Target, a heme-binding protein from Bacteroidota: MPFNILSVTLEEAMQGVNQIITNASKDGGNPVAVAVVNASGHLIAFQAMDHVVPASIKLAQSKAYSAVVGQKDTINWASFPKNEKTVDFDMRNWTDENFTGFTGGVVIMHNGQVIGGIGVSGRKGKKGDGDLMMQDNELAEYGRDSFFL

Starting binder, a 78-residue minibinder: SSEAEREDAVRTLLRLIAQNLERSVRRGAPVSELRRFLEALVEAAPNSPAVRREVEELERMVAFYRRRYLGLDDDDED

Predicted starting complex, target first:
Amino acid sequence: MPFNILSVTLEEAMQGVNQIITNASKDGGNPVAVAVVNASGHLIAFQAMDHVVPASIKLAQSKAYSAVVGQKDTINWASFPKNEKTVDFDMRNWTDENFTGFTGGVVIMHNGQVIGGIGVSGRKGKKGDGDLMMQDNELAEYGRDSFFL
Amino acid sequence: SSEAEREDAVRTLLRLIAQNLERSVRRGAPVSELRRFLEALVEAAPNSPAVRREVEELERMVAFYRRRYLGLDDDDED
Repeated sequence: MPFNILSVTLEEAMQGVNQIITNASKDGGNPVAVAVVNASGHLIAFQAMDHVVPASIKLAQSKAYSAVVGQKDTINWASFPKNEKTVDFDMRNWTDENFTGFTGGVVIMHNGQVIGGIGVSGRKGKKGDGDLMMQDNELAEYGRDSFFL
Repeated sequence: SSEAEREDAVRTLLRLIAQNLERSVRRGAPVSELRRFLEALVEAAPNSPAVRREVEELERMVAFYRRRYLGLDDDDED
């Protein structure tokens, strides 16, 4: 029997991306790239601010993808041990070439189900002491939360 | 709880590794780095029999794939 997959729509994705970019354009922080993937991890929306560092183009996409594939916000594996035993571990060798453990990917939820993912890259992974504006993770959460408005 | 959330995150990552393990070993990914990382994951979830069992199974499958595809034993270098 075939089955249906509940997934974020293009229209919803574009609204989330627009909300993130609008906020990031006004808060005085570094420029970002924003990606949204559907429930299958396929890219459906992407925008990059002018002057975003080039590495952020693919990294935003990888963060969105990783949130869906892992079914969790990427902050959950950014805290795994980094020490002399694990310093050389490359997660891409052992998972997926598009997978990243970097913070800044969040799941989009509907009724307890992951329906897509949002990735943001261009700032710090998350807000710390002394940061006045949202960083990658808070911007991604901001876009995710706009789906409920 | 924080402990349960940590266990779930570790088990999620172990499943992702398991799904790709055969391919990774066949292409010669460095097994020693994986084994050290698996030890760190057990330490990160020390009260989880499930994590320990899943790591042990992954280690068995690594050994199986290394023999099958690379002709290497557990004592061989990466």

The site combined helical target residues, including V69, G70, M91, N93, W94 and T95, with loop residues such as K72, W77, F80, K85 and F89. The binder's first helix ran from target K72 and W77 to W94 and T95, while its second lay along F80, K85 and F89. Binder A29, in the connecting loop, rested on target W94. All structures and binding effects described here were computed, and none was measured.

Each mutant carried one replacement in the binder and was compared with the parent sequence, meaning the best design up to that point.

L13N, in the first helix, was predicted to strengthen binding. Leucine had rested against target F80 and M91. Asparagine kept both contacts and added a hydrogen bond to the backbone of target W77, which suggested that this largely nonpolar spot could reward a well-placed amide. Nearby, binder I17 gained target M91 and binder P30 gained target N93, although binder N20 and E33 each lost a hydrogen bond. This mutant became the parent sequence.

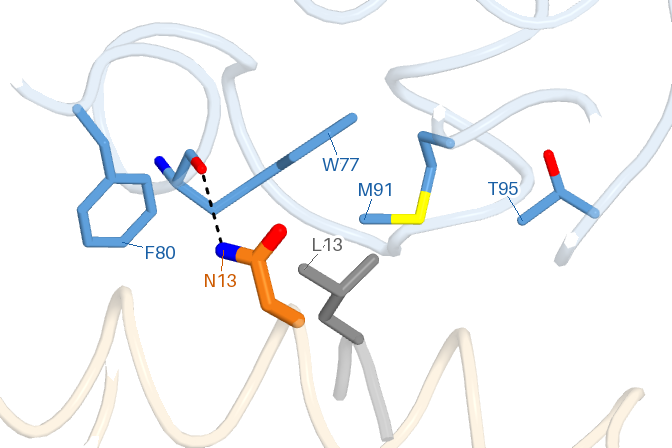
L13N is shown with target W77, F80, M91 and T95, with the old side chain in gray, the new one in orange and the target's residues in blue. Here and below, any dashes link polar atoms that lie close in one sampled model; some don't hold up in repeat predictions, and the text doesn't count them.

F37V, in the second helix, was predicted to be strongly deleterious. Phenylalanine had lain against target T86 and F89, and with valine the binder could no longer be placed reliably. The short, branched side chain probably could not fill the space occupied by the ring.

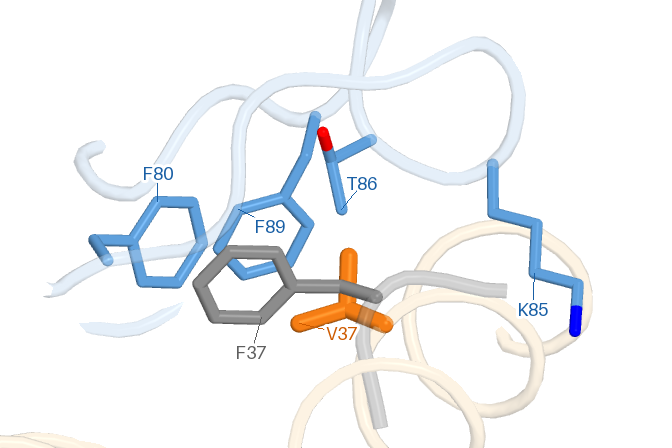
F37V is shown with target F80, K85, T86 and F89.

With E43R, further along that helix, predicted affinity stayed about level, and the parent sequence was kept. Glutamate had formed a salt bridge with target K85, whereas arginine found no lasting partner. Binder E39 also lost its bridge to K85, while binder R36 gained a hydrogen bond to that lysine's backbone. The bridges may have been worth little, as exposed ion pairs often are, or the new bond may have compensated.

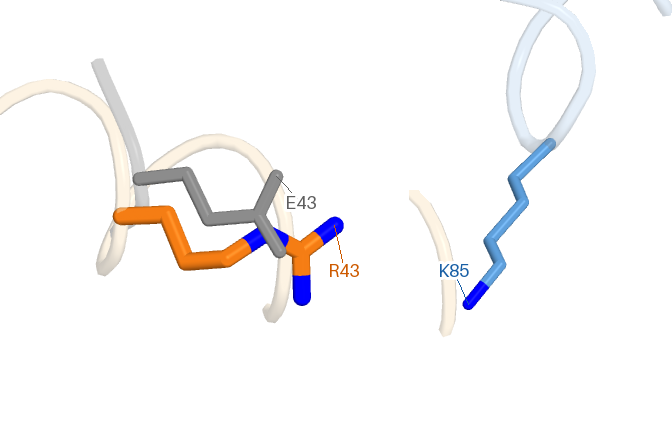
E43R is shown with target K85.

S24A, late in the first helix, was predicted to be neutral and was not retained. Alanine preserved the contact with target W94 but lacked serine's hydroxyl, which had bonded to the backbone of target N93. That bond appeared dispensable, perhaps because binder E33 gained one to target W94.

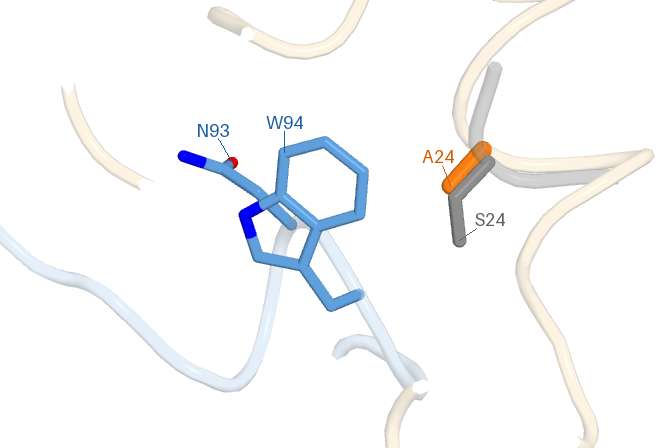
S24A is shown beside target N93 and W94.

P30L, in the connecting loop, was inferior by the score. Proline had sat against target N93, but leucine only grazed W94, and binder T12 lost touch with target K72. Proline restricts the backbone, so its ring may have held the loop in a shape suited to the site.

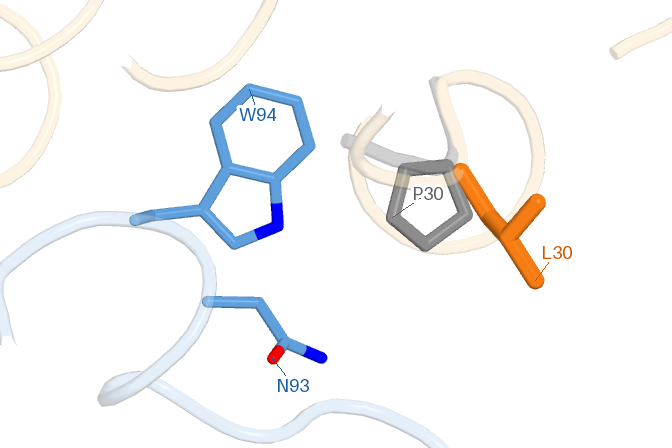
P30L is shown beside target N93 and W94.

A9L, early in the first helix, left predicted affinity essentially unchanged. Alanine had touched only target W77, while leucine also reached N76 and F80. Other contacts shifted both ways: binder L16, for example, gained target M91 and lost V69. There was apparently room for a larger side chain but no net reward, and alanine stayed.

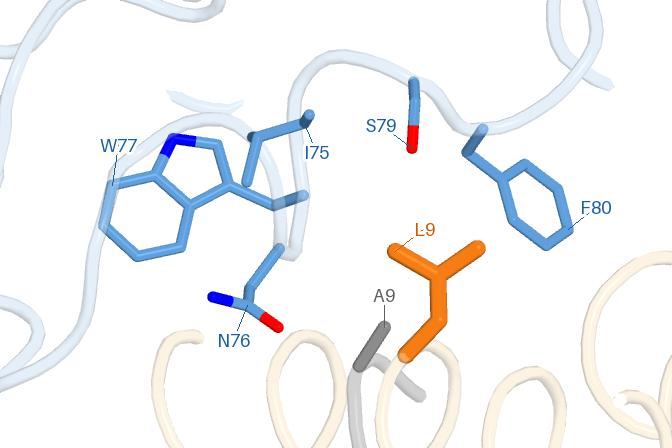
A9L is shown among target I75, N76, W77, S79 and F80.

P30T was predicted to diminish binding. Like leucine, threonine gave up proline's contact with target N93 and merely brushed W94, and binder N13 also lost target F80. A similar result from a smaller, polar residue suggested that the missing proline mattered more than the character of its substitute.

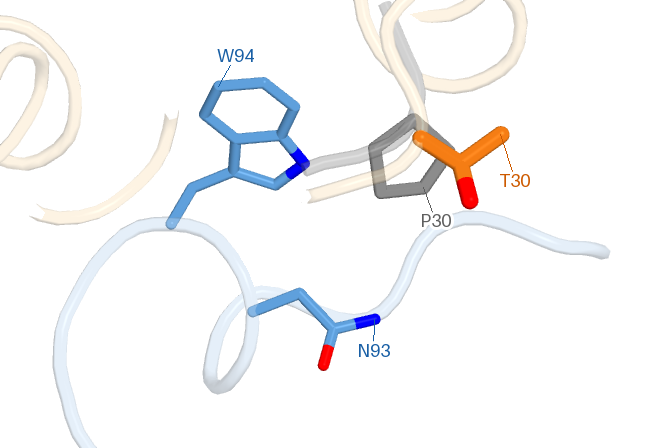
P30T is shown with target N93 and W94.

A44G, in the second helix, was about even with the parent sequence by the score and was set aside. Alanine's methyl group had touched target F80, and glycine made no consistent contact. This small peripheral contact seemed to contribute little.

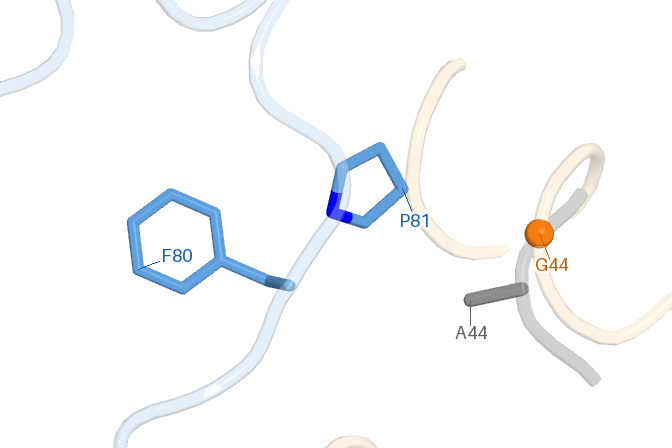
A44G is shown near target F80 and P81.

With E33H, near the start of the second helix, predicted affinity fell sharply. Glutamate had made only slight contact with target D88 and F89 in the parent sequence, yet the histidine mutant had no dependable bound arrangement. Such light contacts did not explain so large an effect.

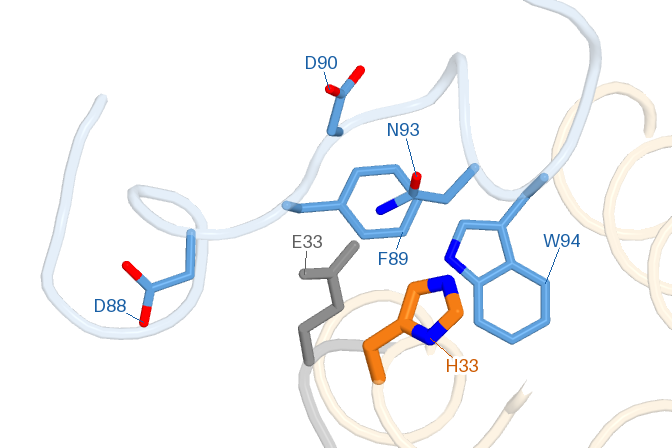
E33H is overlaid on the parent's pose, with target D88, F89, D90, N93 and W94.

A29Y, in the loop, was predicted to weaken binding greatly. Alanine had rested on target W94. Tyrosine touched both W94 and N93, but neighbouring binder P30 lost its own contact with N93. The large ring may have nudged the loop out of its close fit.

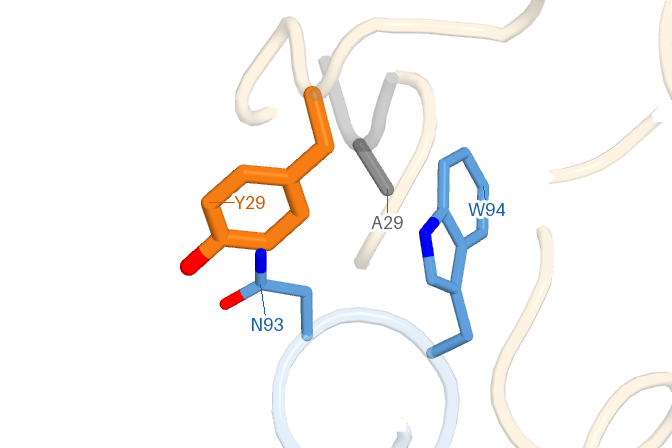
A29Y is shown against target N93 and W94.

A29L was far inferior by the score. Leucine likewise reached target N93 as well as W94, again at the expense of the contact made by binder P30. Binder I17 also lost target W94, although binder L16 gained M91. Since aromatic and aliphatic side chains fared alike, bulk was the likely difficulty.

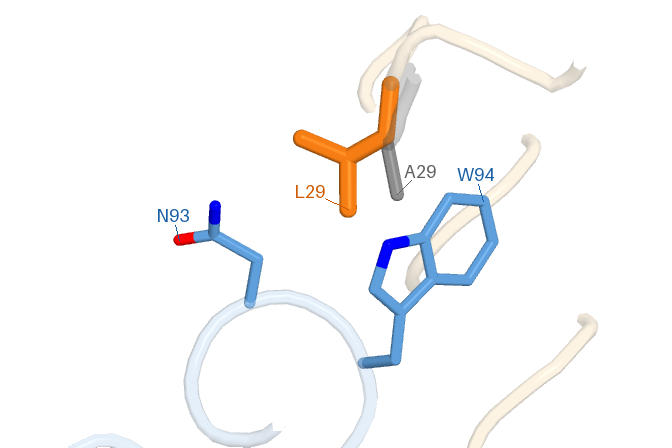
A29L is shown against target N93 and W94.

L16I, in the middle of the first helix, was predicted to boost binding. Leucine had contacted target V69, G70 and F99. Isoleucine kept G70 and F99 but exchanged V69 for W77, and binder R27 gained a hydrogen bond to the backbone of target T95. The two isomers are similarly hydrophobic, so the advantage probably came from shape, with branching nearer the backbone suiting this aromatic surface. The mutant, carrying L13N and L16I, became the parent sequence.

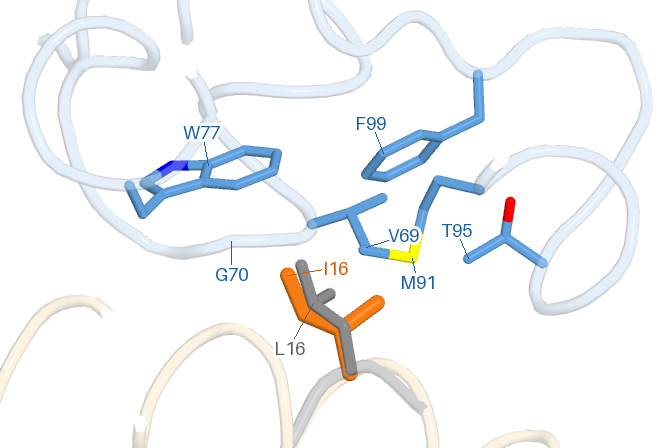
L16I is shown among target V69, G70, W77, M91, T95 and F99.

V31G, at the start of the second helix, was predicted to be highly deleterious. Valine had only skimmed target W94, but with glycine no trustworthy complex emerged. The lost contact seemed too slight to account for this. Glycine may instead have destabilized the helix or loosened the binder's own packing.

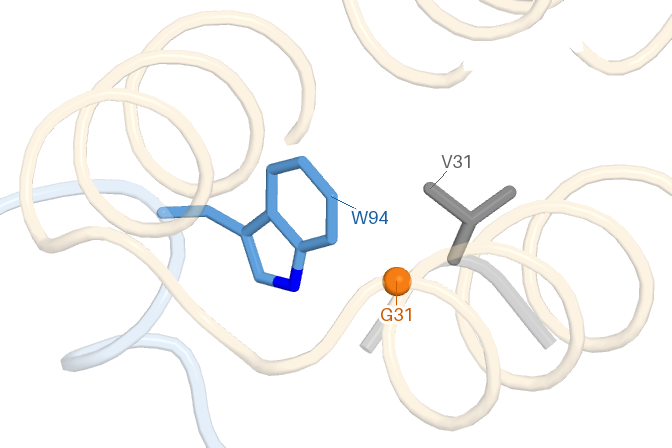
V31G is overlaid on the parent's pose, near target W94.

A29Y, now made in the new parent sequence, again lowered predicted affinity steeply. Here alanine already touched both target N93 and W94, so tyrosine added no partner. Binder P30 lost N93 once more and binder R27 lost its bond to target T95, while binder I16 gained T95 and binder F37 gained target F80. The repeat supported the inference that the loop had little room for bulk.

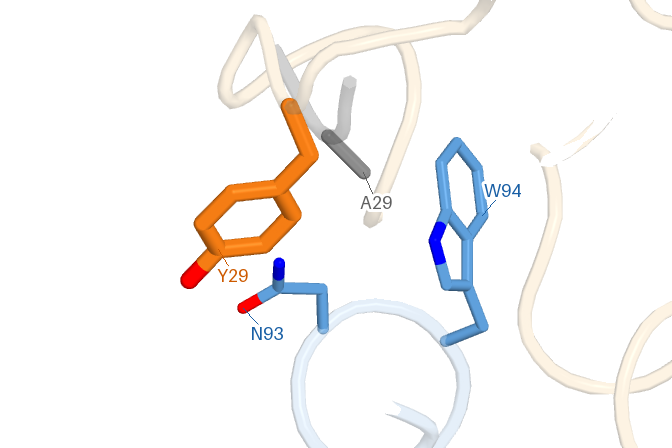
A29Y is shown in the L16I background with target N93 and W94.

P30A was predicted to weaken binding. Alanine made only glancing contact with target W94, and both it and binder A29 lost the contacts the loop had made with target N93. Leucine, threonine and alanine had thus all surrendered N93, consistent with a need for proline's particular geometry.

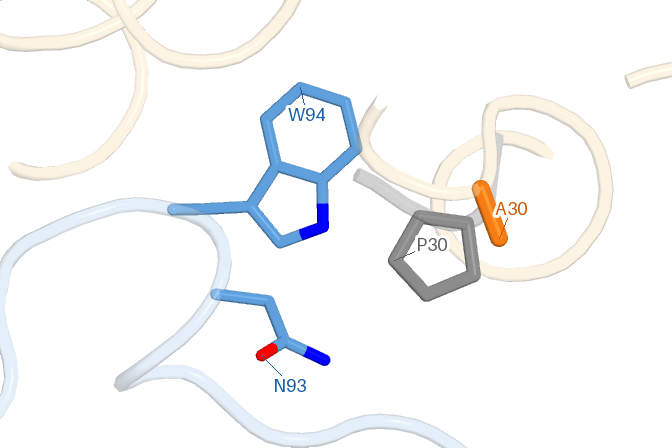
P30A is shown with target N93 and W94.

R15P, within the first helix, was predicted to diminish binding severely. Arginine had donated a hydrogen bond to the backbone of target G70, and the proline mutant could not be positioned with confidence. Proline removed that bond and also lacks the backbone NH that a helix needs. Helix distortion was a plausible cause, though the two effects could not be separated.

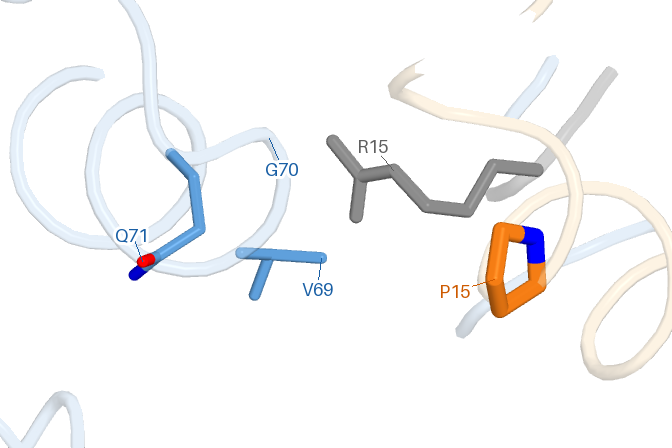
R15P is overlaid on the parent's pose, with target V69, G70 and Q71.

A40L, in the second helix, was inferior by the score. Alanine had fitted against target K85, whereas leucine contacted T86. Binder E43 lost its salt bridge to K85, and binder R36 gained a bond to that residue's backbone. Because E43R had made a similar exchange without penalty, crowding of the target loop was the likelier explanation.

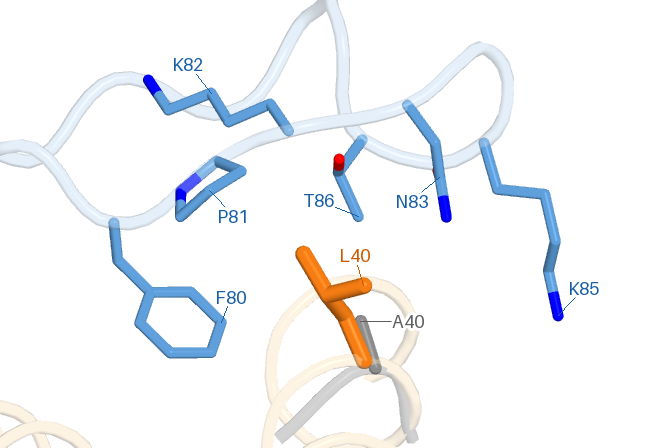
A40L is shown with target F80, P81, K82, N83, K85 and T86.

I17L, in the first helix, was predicted to be neutral and was not carried forward. Leucine touched target M91 and W94 just as isoleucine had. Binder Q19 gained a hydrogen bond to the backbone of target V69, while binder A9 lost target W77. Unlike position 16, this position appeared indifferent to the choice of isomer.

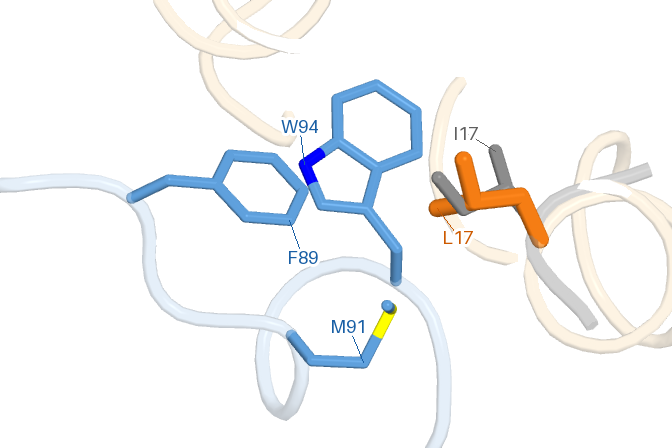
I17L is shown with target F89, M91 and W94.

The best design overall carried L13N and L16I. It was far superior to the starting binder by the score, and its interface was modelled with confidence.

Final binder: SSEAEREDAVRTNLRIIAQNLERSVRRGAPVSELRRFLEALVEAAPNSPAVRREVEELERMVAFYRRRYLGLDDDDED

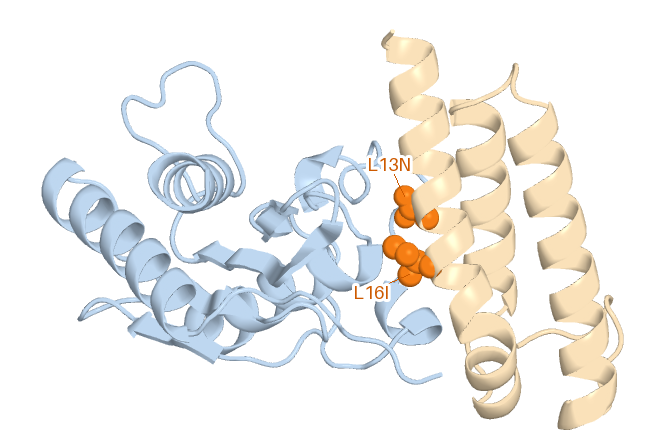
The whole final complex is shown with the target in pale blue, the binder in pale orange and the side chains that differ from the start as orange spheres.

Taken together, the predictions favored a binder that covered the target's aromatic residues with closely fitting side chains and hydrogen bonded to its backbone. In the first helix, they favored asparagine at 13 for the backbone of target W77, isoleucine at 16 against G70, W77 and F99, and either isoleucine or leucine at 17 against M91 and W94. In the second, they favored the large ring of binder F37 against target T86 and F89, and a small alanine at 40 beside target K85. Binder L21 and L34 also covered target W94, and L41 covered F80, but these were never varied.

At target N93 and W94, the predictions favored a compact loop with alanine at 29 and proline at 30. Binder positions 9, 24, 43 and 44 tolerated the replacements tried. The changes to avoid were bulk at 29 or 40, loss of proline at 30, a small side chain such as valine at 37, histidine at 33, and helix-disfavoring residues such as proline at 15 or glycine at 31.